The target was a thioesterase domain-containing protein from Actinomycetota, and the starting design was an antibody Fv. All structures and binding outcomes described here came from a prediction model, and none was measured in an experiment.

Target sequence: MSYHHKVRVRYVDCDMQGVVYNAHYLTFVDDAFDCWLREIDMNFEEKFGSEVMLKKASIVWEKPAKFANTLNIECKVTRWGNTSFDGFFIGTVNAEKAFEATVTYVCVDHENYQPIPIPNYLKEHLTET

Starting design: VH: DVQLQESGPSLVKPSQTLSLTCSVTGDSVAERLWSWIRKFPGNRLEYMGYVNNLGDTDYNPSLKSRISITRDTSKNQYYLDLNSVTTEDTATYYCANGGLIYWGQGTLVTVSA VL: DIVLTQSPATLSVTPGNSVSLSCRASQSVYILLHWYQQKSHESPRLLIKYASKLLSGIPSRFSGSGSGTDFTLSINSVETEDFGMYFCQQNYLLPLTFGGGTKLEIK

Structure prediction before any mutation:
Amino acid sequence: MSYHHKVRVRYVDCDMQGVVYNAHYLTFVDDAFDCWLREIDMNFEEKFGSEVMLKKASIVWEKPAKFANTLNIECKVTRWGNTSFDGFFIGTVNAEKAFEATVTYVCVDHENYQPIPIPNYLKEHLTET
Amino acid sequence: DVQLQESGPSLVKPSQTLSLTCSVTGDSVAERLWSWIRKFPGNRLEYMGYVNNLGDTDYNPSLKSRISITRDTSKNQYYLDLNSVTTEDTATYYCANGGLIYWGQGTLVTVSA
Amino acid sequence: DIVLTQSPATLSVTPGNSVSLSCRASQSVYILLHWYQQKSHESPRLLIKYASKLLSGIPSRFSGSGSGTDFTLSINSVETEDFGMYFCQQNYLLPLTFGGGTKLEIK
């Protein structure tokens, strides 16, 4: 089972032709991941002593999303490393693919930002809905 | 509701492989993280390891050379194989979900000659 | 491995009295500490997750507190159904580990 996040494309997200500007797709992906973490861990705060930082992102665009579209972003993890993992994101509008993205995240210590082994709560929660 | 049930032999001889099955209903083995835990005489609990939705495994280092956790998603089951058992492997074996919220009933496996 | 030390090993109590059970971790586990009850011939039952969050269906006389390395499970006005084993479990790093348990028994 994968997490789904909906974005209603707003005027501020678009150029003068009503088409989403390419860079905003990464913002949508980042918000989808943040919402995913917060929904599966309702008490997730700095008290856990770990943060997840973006290391790398790769985005492939298919069809532009437009003003007032509802963009559905399907989120899942496709690779677990020792300190890093890959999120995979597929965005659709009316069931047609708009983009896909692969993002590599690194788990770091909240205080010193050094890489740490992935905490179990991430593995548990990012495989459950 | 999610339900888990262990099955397998209750008696295994030393040096043999202990093989257990966990049957899952109410959720998909393919889509979750699934664990094995055992409880020794004297009430000590030991986390053995998991298999996740990608088919990856992570094993307790104390068991790494002897343990294998596998799954059959078409049967909605996952399995424990523990090789080269000794009497010290006598324990009650539990399957559980990733959050350790839903547990099977447990099955006592005695290792003796 | 993260070692969880529970104390006392056995706690004798008269029903109606309150008790506290201790769990100490060998390193910080933040709030990623769970409490289980296990009665004879039953599977462990999760009571409290994340140090203080009571699971649905668990009586409100149970509560949890603590963070980092020191954690407490409290039972206000112990009932006869509460006797059994109690385990803490850290969910921070693999391998997941359990404490040695506290046996709660009738005085």

Residues are numbered sequentially along each chain, with no antibody numbering scheme. Binder positions are marked HC for the heavy chain or LC for the light chain, and unmarked residues belong to the target.

The Fv sat across the target's C-terminal helix. In CDR-L3, LC N91 hydrogen-bonded to N120 and E124, while LC Y92 rested against P119 and made a backbone hydrogen bond with N120. LC L94 and LC L96 also touched N120, and LC Y50 in CDR-L2 hydrogen-bonded to H125. CDR-L1 covered a neighboring patch, where LC Y30, LC I31 and LC L32 surrounded F48 and between them reached K47, G49 and Y121.

In CDR-H1, HC E31 hydrogen-bonded to the backbone of M1, and HC R32 lay along E128. CDR-H2 placed HC N53 against T127, HC L54 against strand residue T78, and HC D58 in a salt bridge with K123. Each mutant was made from the best design so far, called the parent sequence, and compared with it.

The mutant HC N97S with LC Y50F/N91A was predicted to be severely damaging. It could not be placed on the target with confidence. LC Y50F removed the hydroxyl available to H125, and LC N91A removed the amide beside N120 and E124, whereas HC N97 had held no consistent contact. Losing polar anchors is a plausible cause, though the substitutions were not separated.

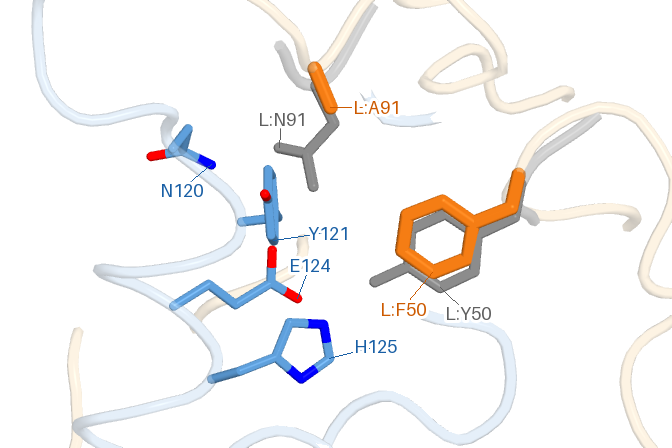
LC Y50F/N91A laid onto the earlier design's pose near N120, Y121, E124 and H125, with old side chains gray, new ones orange and target residues blue. Throughout, dashed lines are the polar contacts of just the one model drawn; some don't hold up in repeat predictions, and the text doesn't count them.

LC L32R/Y50L/L94W ranked far worse, again without a reliable binding geometry. LC L32R put a charge where leucine had met the rings of F48 and Y121, LC Y50L gave up the partner for H125, and LC L94W added bulk beside N120. Any of these could have upset the fit.

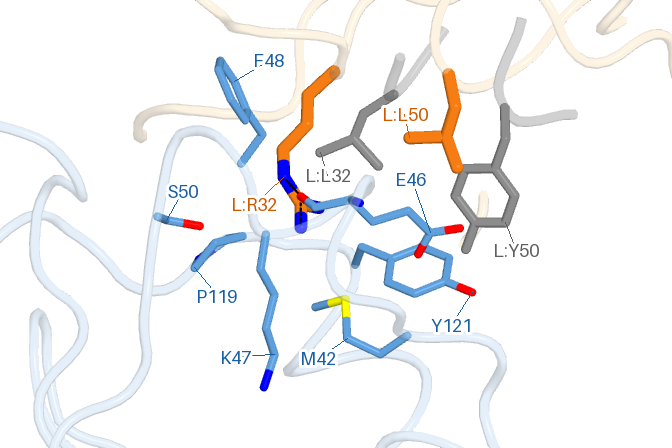
LC L32R/Y50L among target residues including K47, F48, P119 and Y121.

HC L100R, in CDR-H3, was predicted to be advantageous. The leucine had made no lasting contact, but the arginine formed a salt bridge with E124. A long, positive side chain suits this acidic face of the helix, which probably explains the gain. The light chain also shifted: LC I31 gained packing and a backbone hydrogen bond with K47, while LC Y50 lost its bond to H125. This mutant became the parent sequence.

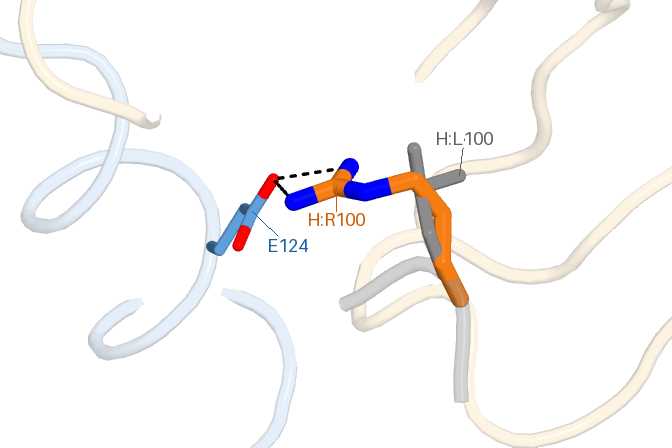
HC L100R beside target E124.

HC I101A with LC Y30F/I31V came out ahead in the prediction. HC position 101 had no stable target contact with either residue. LC F30 kept the tyrosine's contacts with F48 and G49 but not K47, and the smaller LC V31 preserved the isoleucine's contacts with K47 and F48. Elsewhere, LC K53 gained a hydrogen bond to the backbone of I40. Trimming these side chains may have let the light chain settle more closely, but the comparison could not credit any one of them. All three were carried forward.

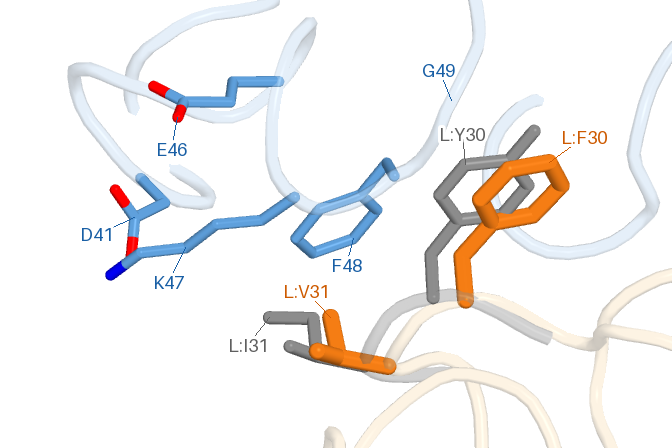
LC Y30F/I31V near target E46, K47, F48 and G49.

With HC N52D/G98T/G99A, the design was superior by the score. HC N52 had only grazed W80, whereas the aspartate lay against K123 and formed a salt bridge with it. HC A99 turned glycine's faint contact with E124 and E128 into packing, while HC T98 only brushed E124. Around them, HC L33 gained contact with E124, HC Y50 with K123, and HC N97 hydrogen-bonded to E128. HC R100 left E124 and now paired with E128.

The added charge pair and a less flexible CDR-H3 may both have contributed, since replacing glycines restricts a loop's backbone. This mutant became the parent sequence.

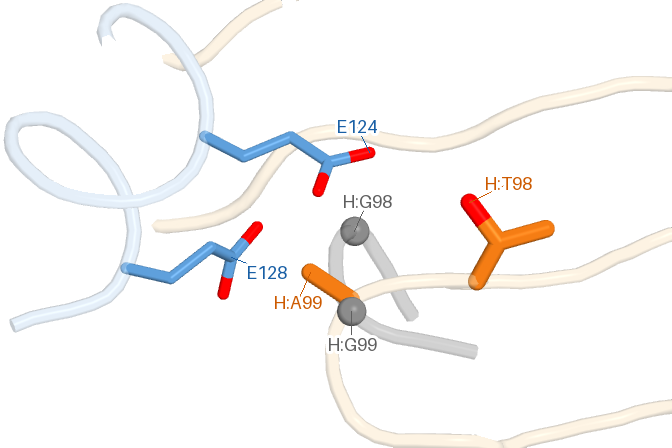
HC G98T/G99A beside target E124 and E128.

HC L33H with LC F30D/Y50H was expected to hurt greatly. No trustworthy complex emerged. In the parent sequence, HC L33 spanned K123, E124 and T127, LC F30 covered F48 and G49, and LC Y50 lay against I40 and F48. All three substitutions made packing surfaces more polar, and aspartate in particular seemed a poor neighbor for the ring of F48.

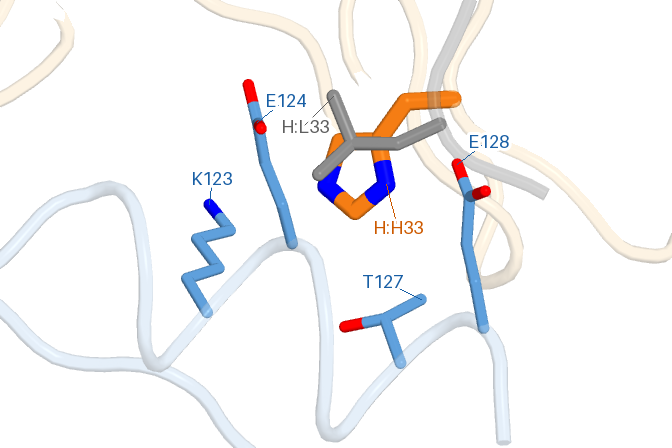
HC L33H near target K123, E124, T127 and E128.

On its own, HC L54S ranked far worse. Leucine had nestled against T78, while the short serine only skimmed T78, R79 and W80. This suggested that nonpolar bulk reaching the strand mattered considerably, even away from the central helix.

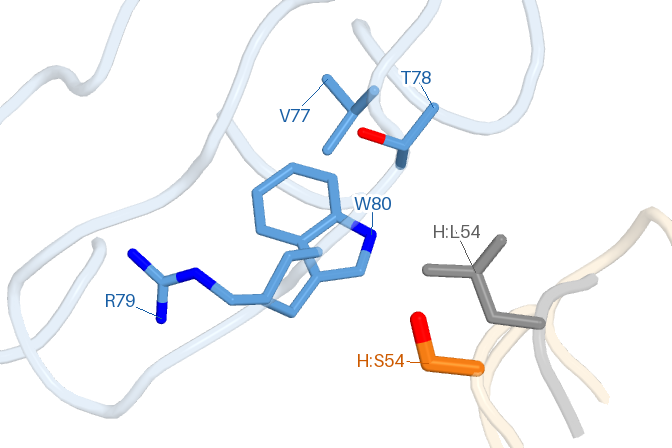
HC L54S beside target V77, T78, R79 and W80.

LC V31A/L32A/Y92F came out behind in the prediction. LC A31 still touched K47 and hydrogen-bonded to its backbone, but no longer covered F48. LC A32 hardly reached F48 or Y121, both of which leucine had contacted. LC F92 retained the interactions with P119 and N120 and added Y121, while LC Y50 moved from I40 toward Y121. Thinner coverage of F48 was a likely cost, though it was not tested alone.

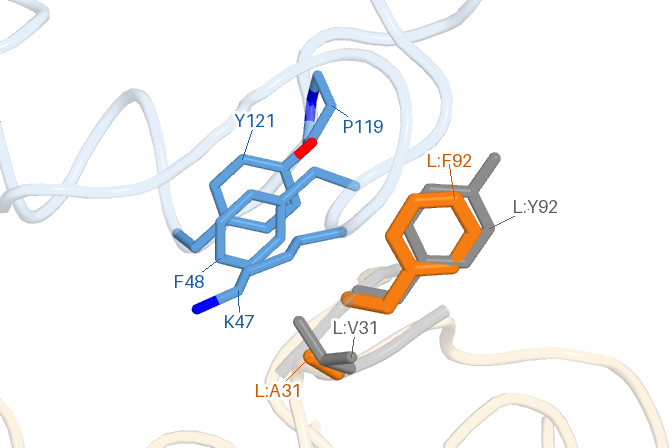
LC V31A/Y92F with target K47, F48, P119 and Y121.

HC Y50W/N97H/A99E was markedly inferior by the score. HC W50 spread over N120, K123 and E124 but lacked the tyrosine's hydrogen bond to K123. HC H97 lost the asparagine's bond to E128. HC E99 found a hydrogen bond to H125, yet put a negative charge close to E124, where alanine had fitted. HC R100 swung back from E128 to E124, and HC L33 lost its backbone bond to E128. Charge repulsion and the disturbed E128 network may have outweighed the new contacts.

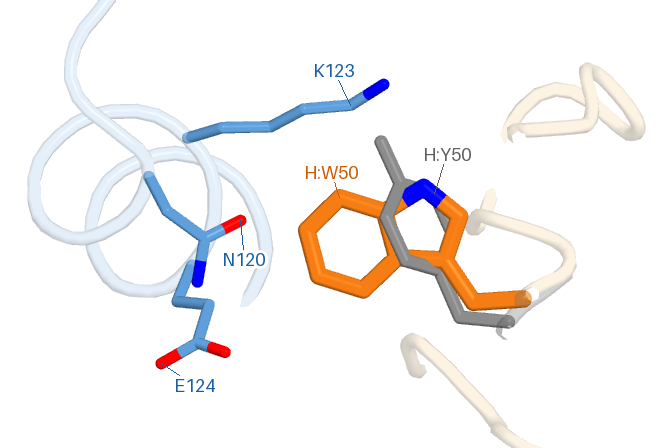
HC Y50W against target N120, K123 and E124.

The single substitution HC R32F was predicted to be highly damaging. Phenylalanine lay against E128 as arginine had, but HC L33 and HC N97 both lost their hydrogen bonds to that residue, and HC L33 also left T127. Contacts gained elsewhere with M1, K47 and Y121 did not compensate. Arginine's charge and flexibility probably suited this acidic end of the helix better than a rigid, neutral ring.

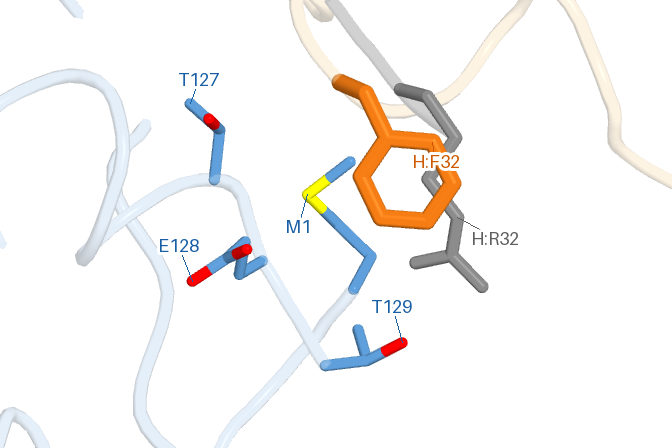
HC R32F near target M1, T127, E128 and T129.

HC R32L/N97Y/R100H fell far behind in the prediction. All three new residues touched E128, and HC Y97 and HC H100 hydrogen-bonded to it. However, the salt bridge from HC R100 disappeared, along with the HC L33 backbone bond and the HC A99 contact at E128. Histidine is mostly uncharged at neutral pH, so the mutant in effect removed two positive charges beside a glutamate, a plausible source of the loss.

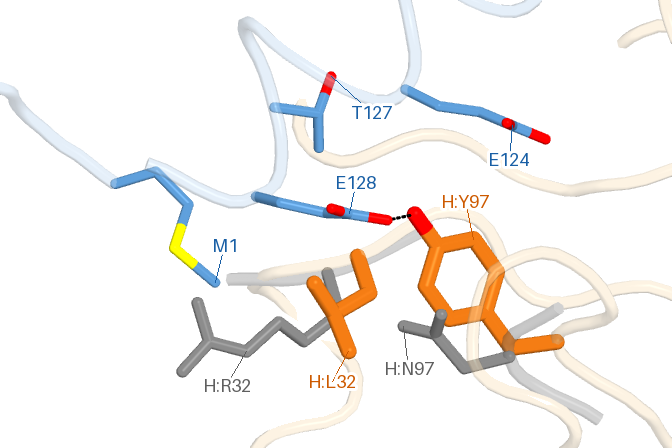
HC R32L/N97Y with target M1, E124, T127 and E128.

HC Y50W with LC F30P/L93I was expected to hurt substantially. Tryptophan again contacted N120 and K123 without the tyrosine's hydrogen bond. LC P30 kept F48 but lost G49, and proline may also have constrained CDR-L1. LC I93 gave up the leucine's marginal contact with P117. Both mutants containing HC Y50W had thus fared poorly, although each carried other changes.

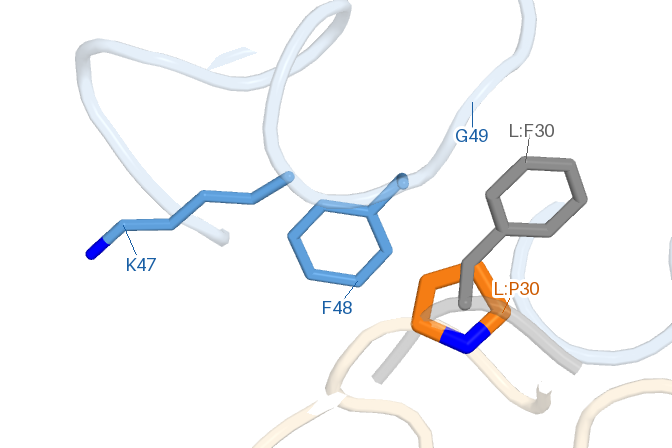
LC F30P beside target K47, F48 and G49.

HC E31R/L33T with LC L32I ranked much worse. HC R31 settled against M1, which the glutamate had only grazed in the parent sequence, and LC I32 kept the leucine's contacts with F48 and Y121. HC T33 retained the backbone bond to E128 but lost the packing across K123, E124 and T127, and LC Y50 left I40. The shorter threonine was a likely culprit, as a backbone bond can survive while the side-chain fit is lost.

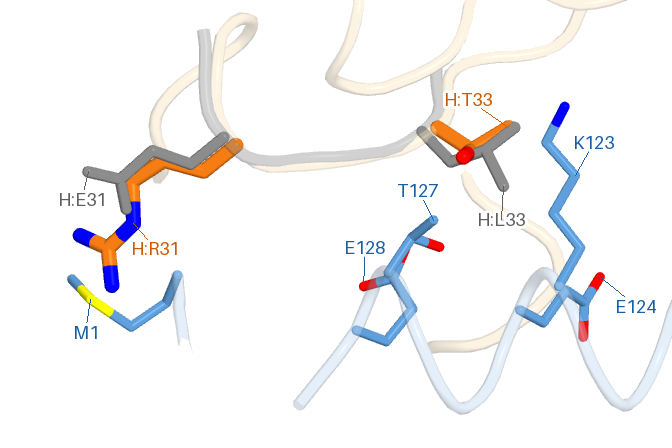
HC E31R/L33T near target M1, K123, E124, T127 and E128.

HC Y50R with LC F30L/N91A was predicted to be very damaging. HC R50 gained a salt bridge with E124 and a hydrogen bond to N120, but it brought a positive charge close to K123, formerly the tyrosine's partner. LC A91 kept only a backbone bond to N120, losing the asparagine's links to Y121 and E124. LC L30 no longer reached G49, and both LC V31 and LC Y50 came away from F48. The new salt bridge apparently could not offset these changes.

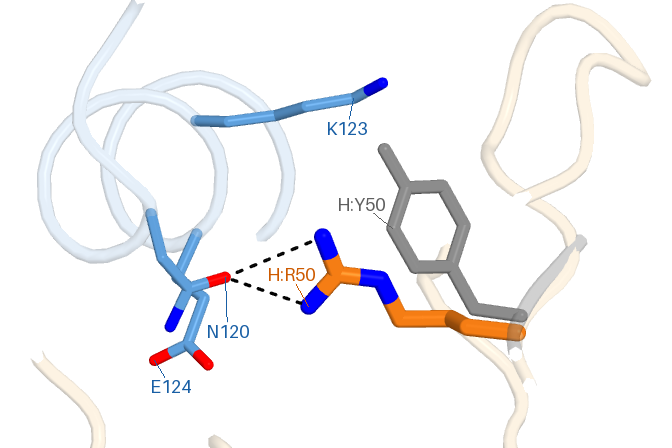
HC Y50R among target N120, K123 and E124.

HC E31H/N53E with LC N91T proved far inferior by the score. The heavy chain gained contacts: HC H31 lay against M1, and HC E53 added hydrogen bonds to W80 and T127 while still resting on T127. LC T91, however, kept only a backbone bond to N120. LC V31 also lost K47 and F48, and LC Y50 lost I40. As with alanine at LC position 91, the pattern hinted that asparagine helped seat the whole light chain.

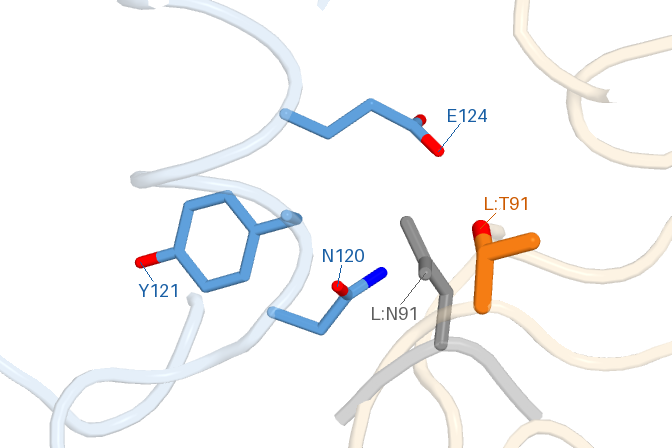
LC N91T beside target N120, Y121 and E124.

LC F30Y/V31I/Y92F ranked worse. LC Y30 and LC F92 kept their predecessors' contacts, and LC I31 added a backbone hydrogen bond with K47 to the valine's packing. The contacts did not explain this decline.

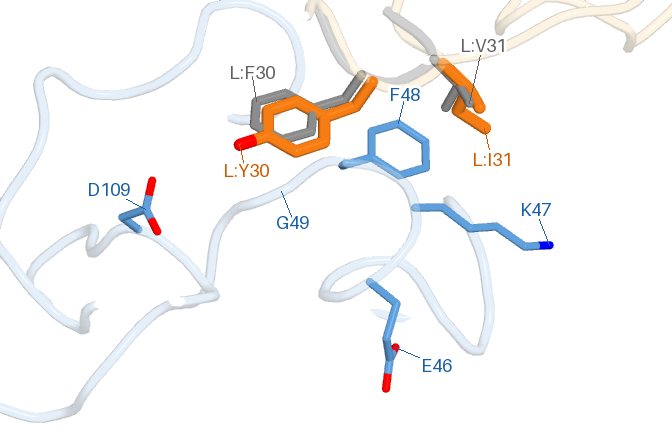
LC F30Y/V31I near target E46, K47, F48, G49 and D109.

LC F30Y alone was also expected to hurt. Tyrosine covered F48 and G49 as phenylalanine had, and even added K47, so no lost contact accounted for the outcome. The hydroxyl may have been costly to shield from water. The result suggested that LC Y30F had contributed to the earlier improvement.

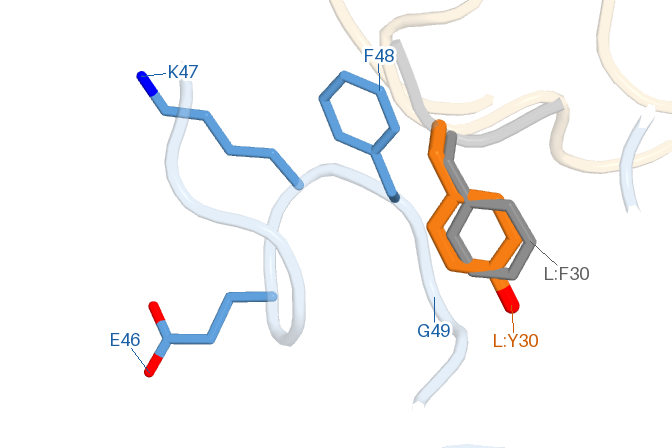
LC F30Y beside target E46, K47, F48 and G49.

The best design overall carried HC N52D/G98T/G99A/L100R/I101A and LC Y30F/I31V. It ranked far better than the starting design, and its interface was predicted with confidence.

Final design: VH: DVQLQESGPSLVKPSQTLSLTCSVTGDSVAERLWSWIRKFPGNRLEYMGYVDNLGDTDYNPSLKSRISITRDTSKNQYYLDLNSVTTEDTATYYCANTARAYWGQGTLVTVSA VL: DIVLTQSPATLSVTPGNSVSLSCRASQSVFVLLHWYQQKSHESPRLLIKYASKLLSGIPSRFSGSGSGTDFTLSINSVETEDFGMYFCQQNYLLPLTFGGGTKLEIK

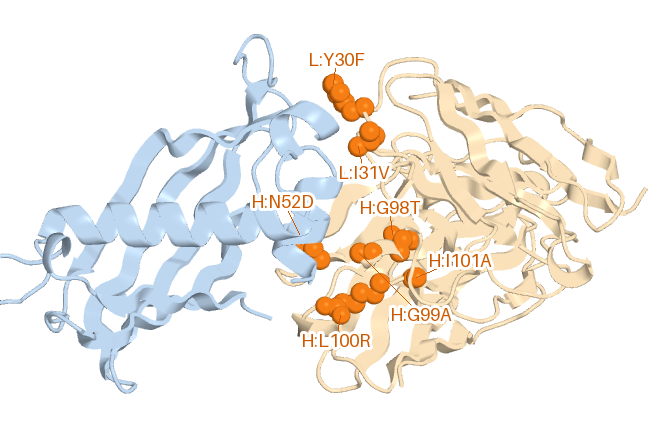
The whole final complex, with the target pale blue, the binder pale orange and side chains that differ from the start as orange spheres.

For this target, the predictions favored matching charges along the C-terminal helix. Acidic E124 and E128 suited arginine at HC R32 and HC R100, with HC N97 hydrogen-bonding and a small, neutral HC A99 fitting between them. Basic K123 suited the carboxylate of HC D52 and the hydroxyl of HC Y50. LC N91 linked N120, Y121 and E124, supported by LC Y92 at P119 and N120.

The predictions also favored well-sized nonpolar surfaces: HC L33 across the helix, HC L54 against T78, and LC F30, LC V31, LC L32 and the ring of LC Y50 around F48. The clearest substitutions to avoid, each tested alone, were HC L54S, HC R32F and LC F30Y. Combined mutants argued less directly against placing like charges beside K123 or E124, replacing LC N91, and shrinking or charging the residues around F48. Extra contacts did not rescue mutants that disturbed these features.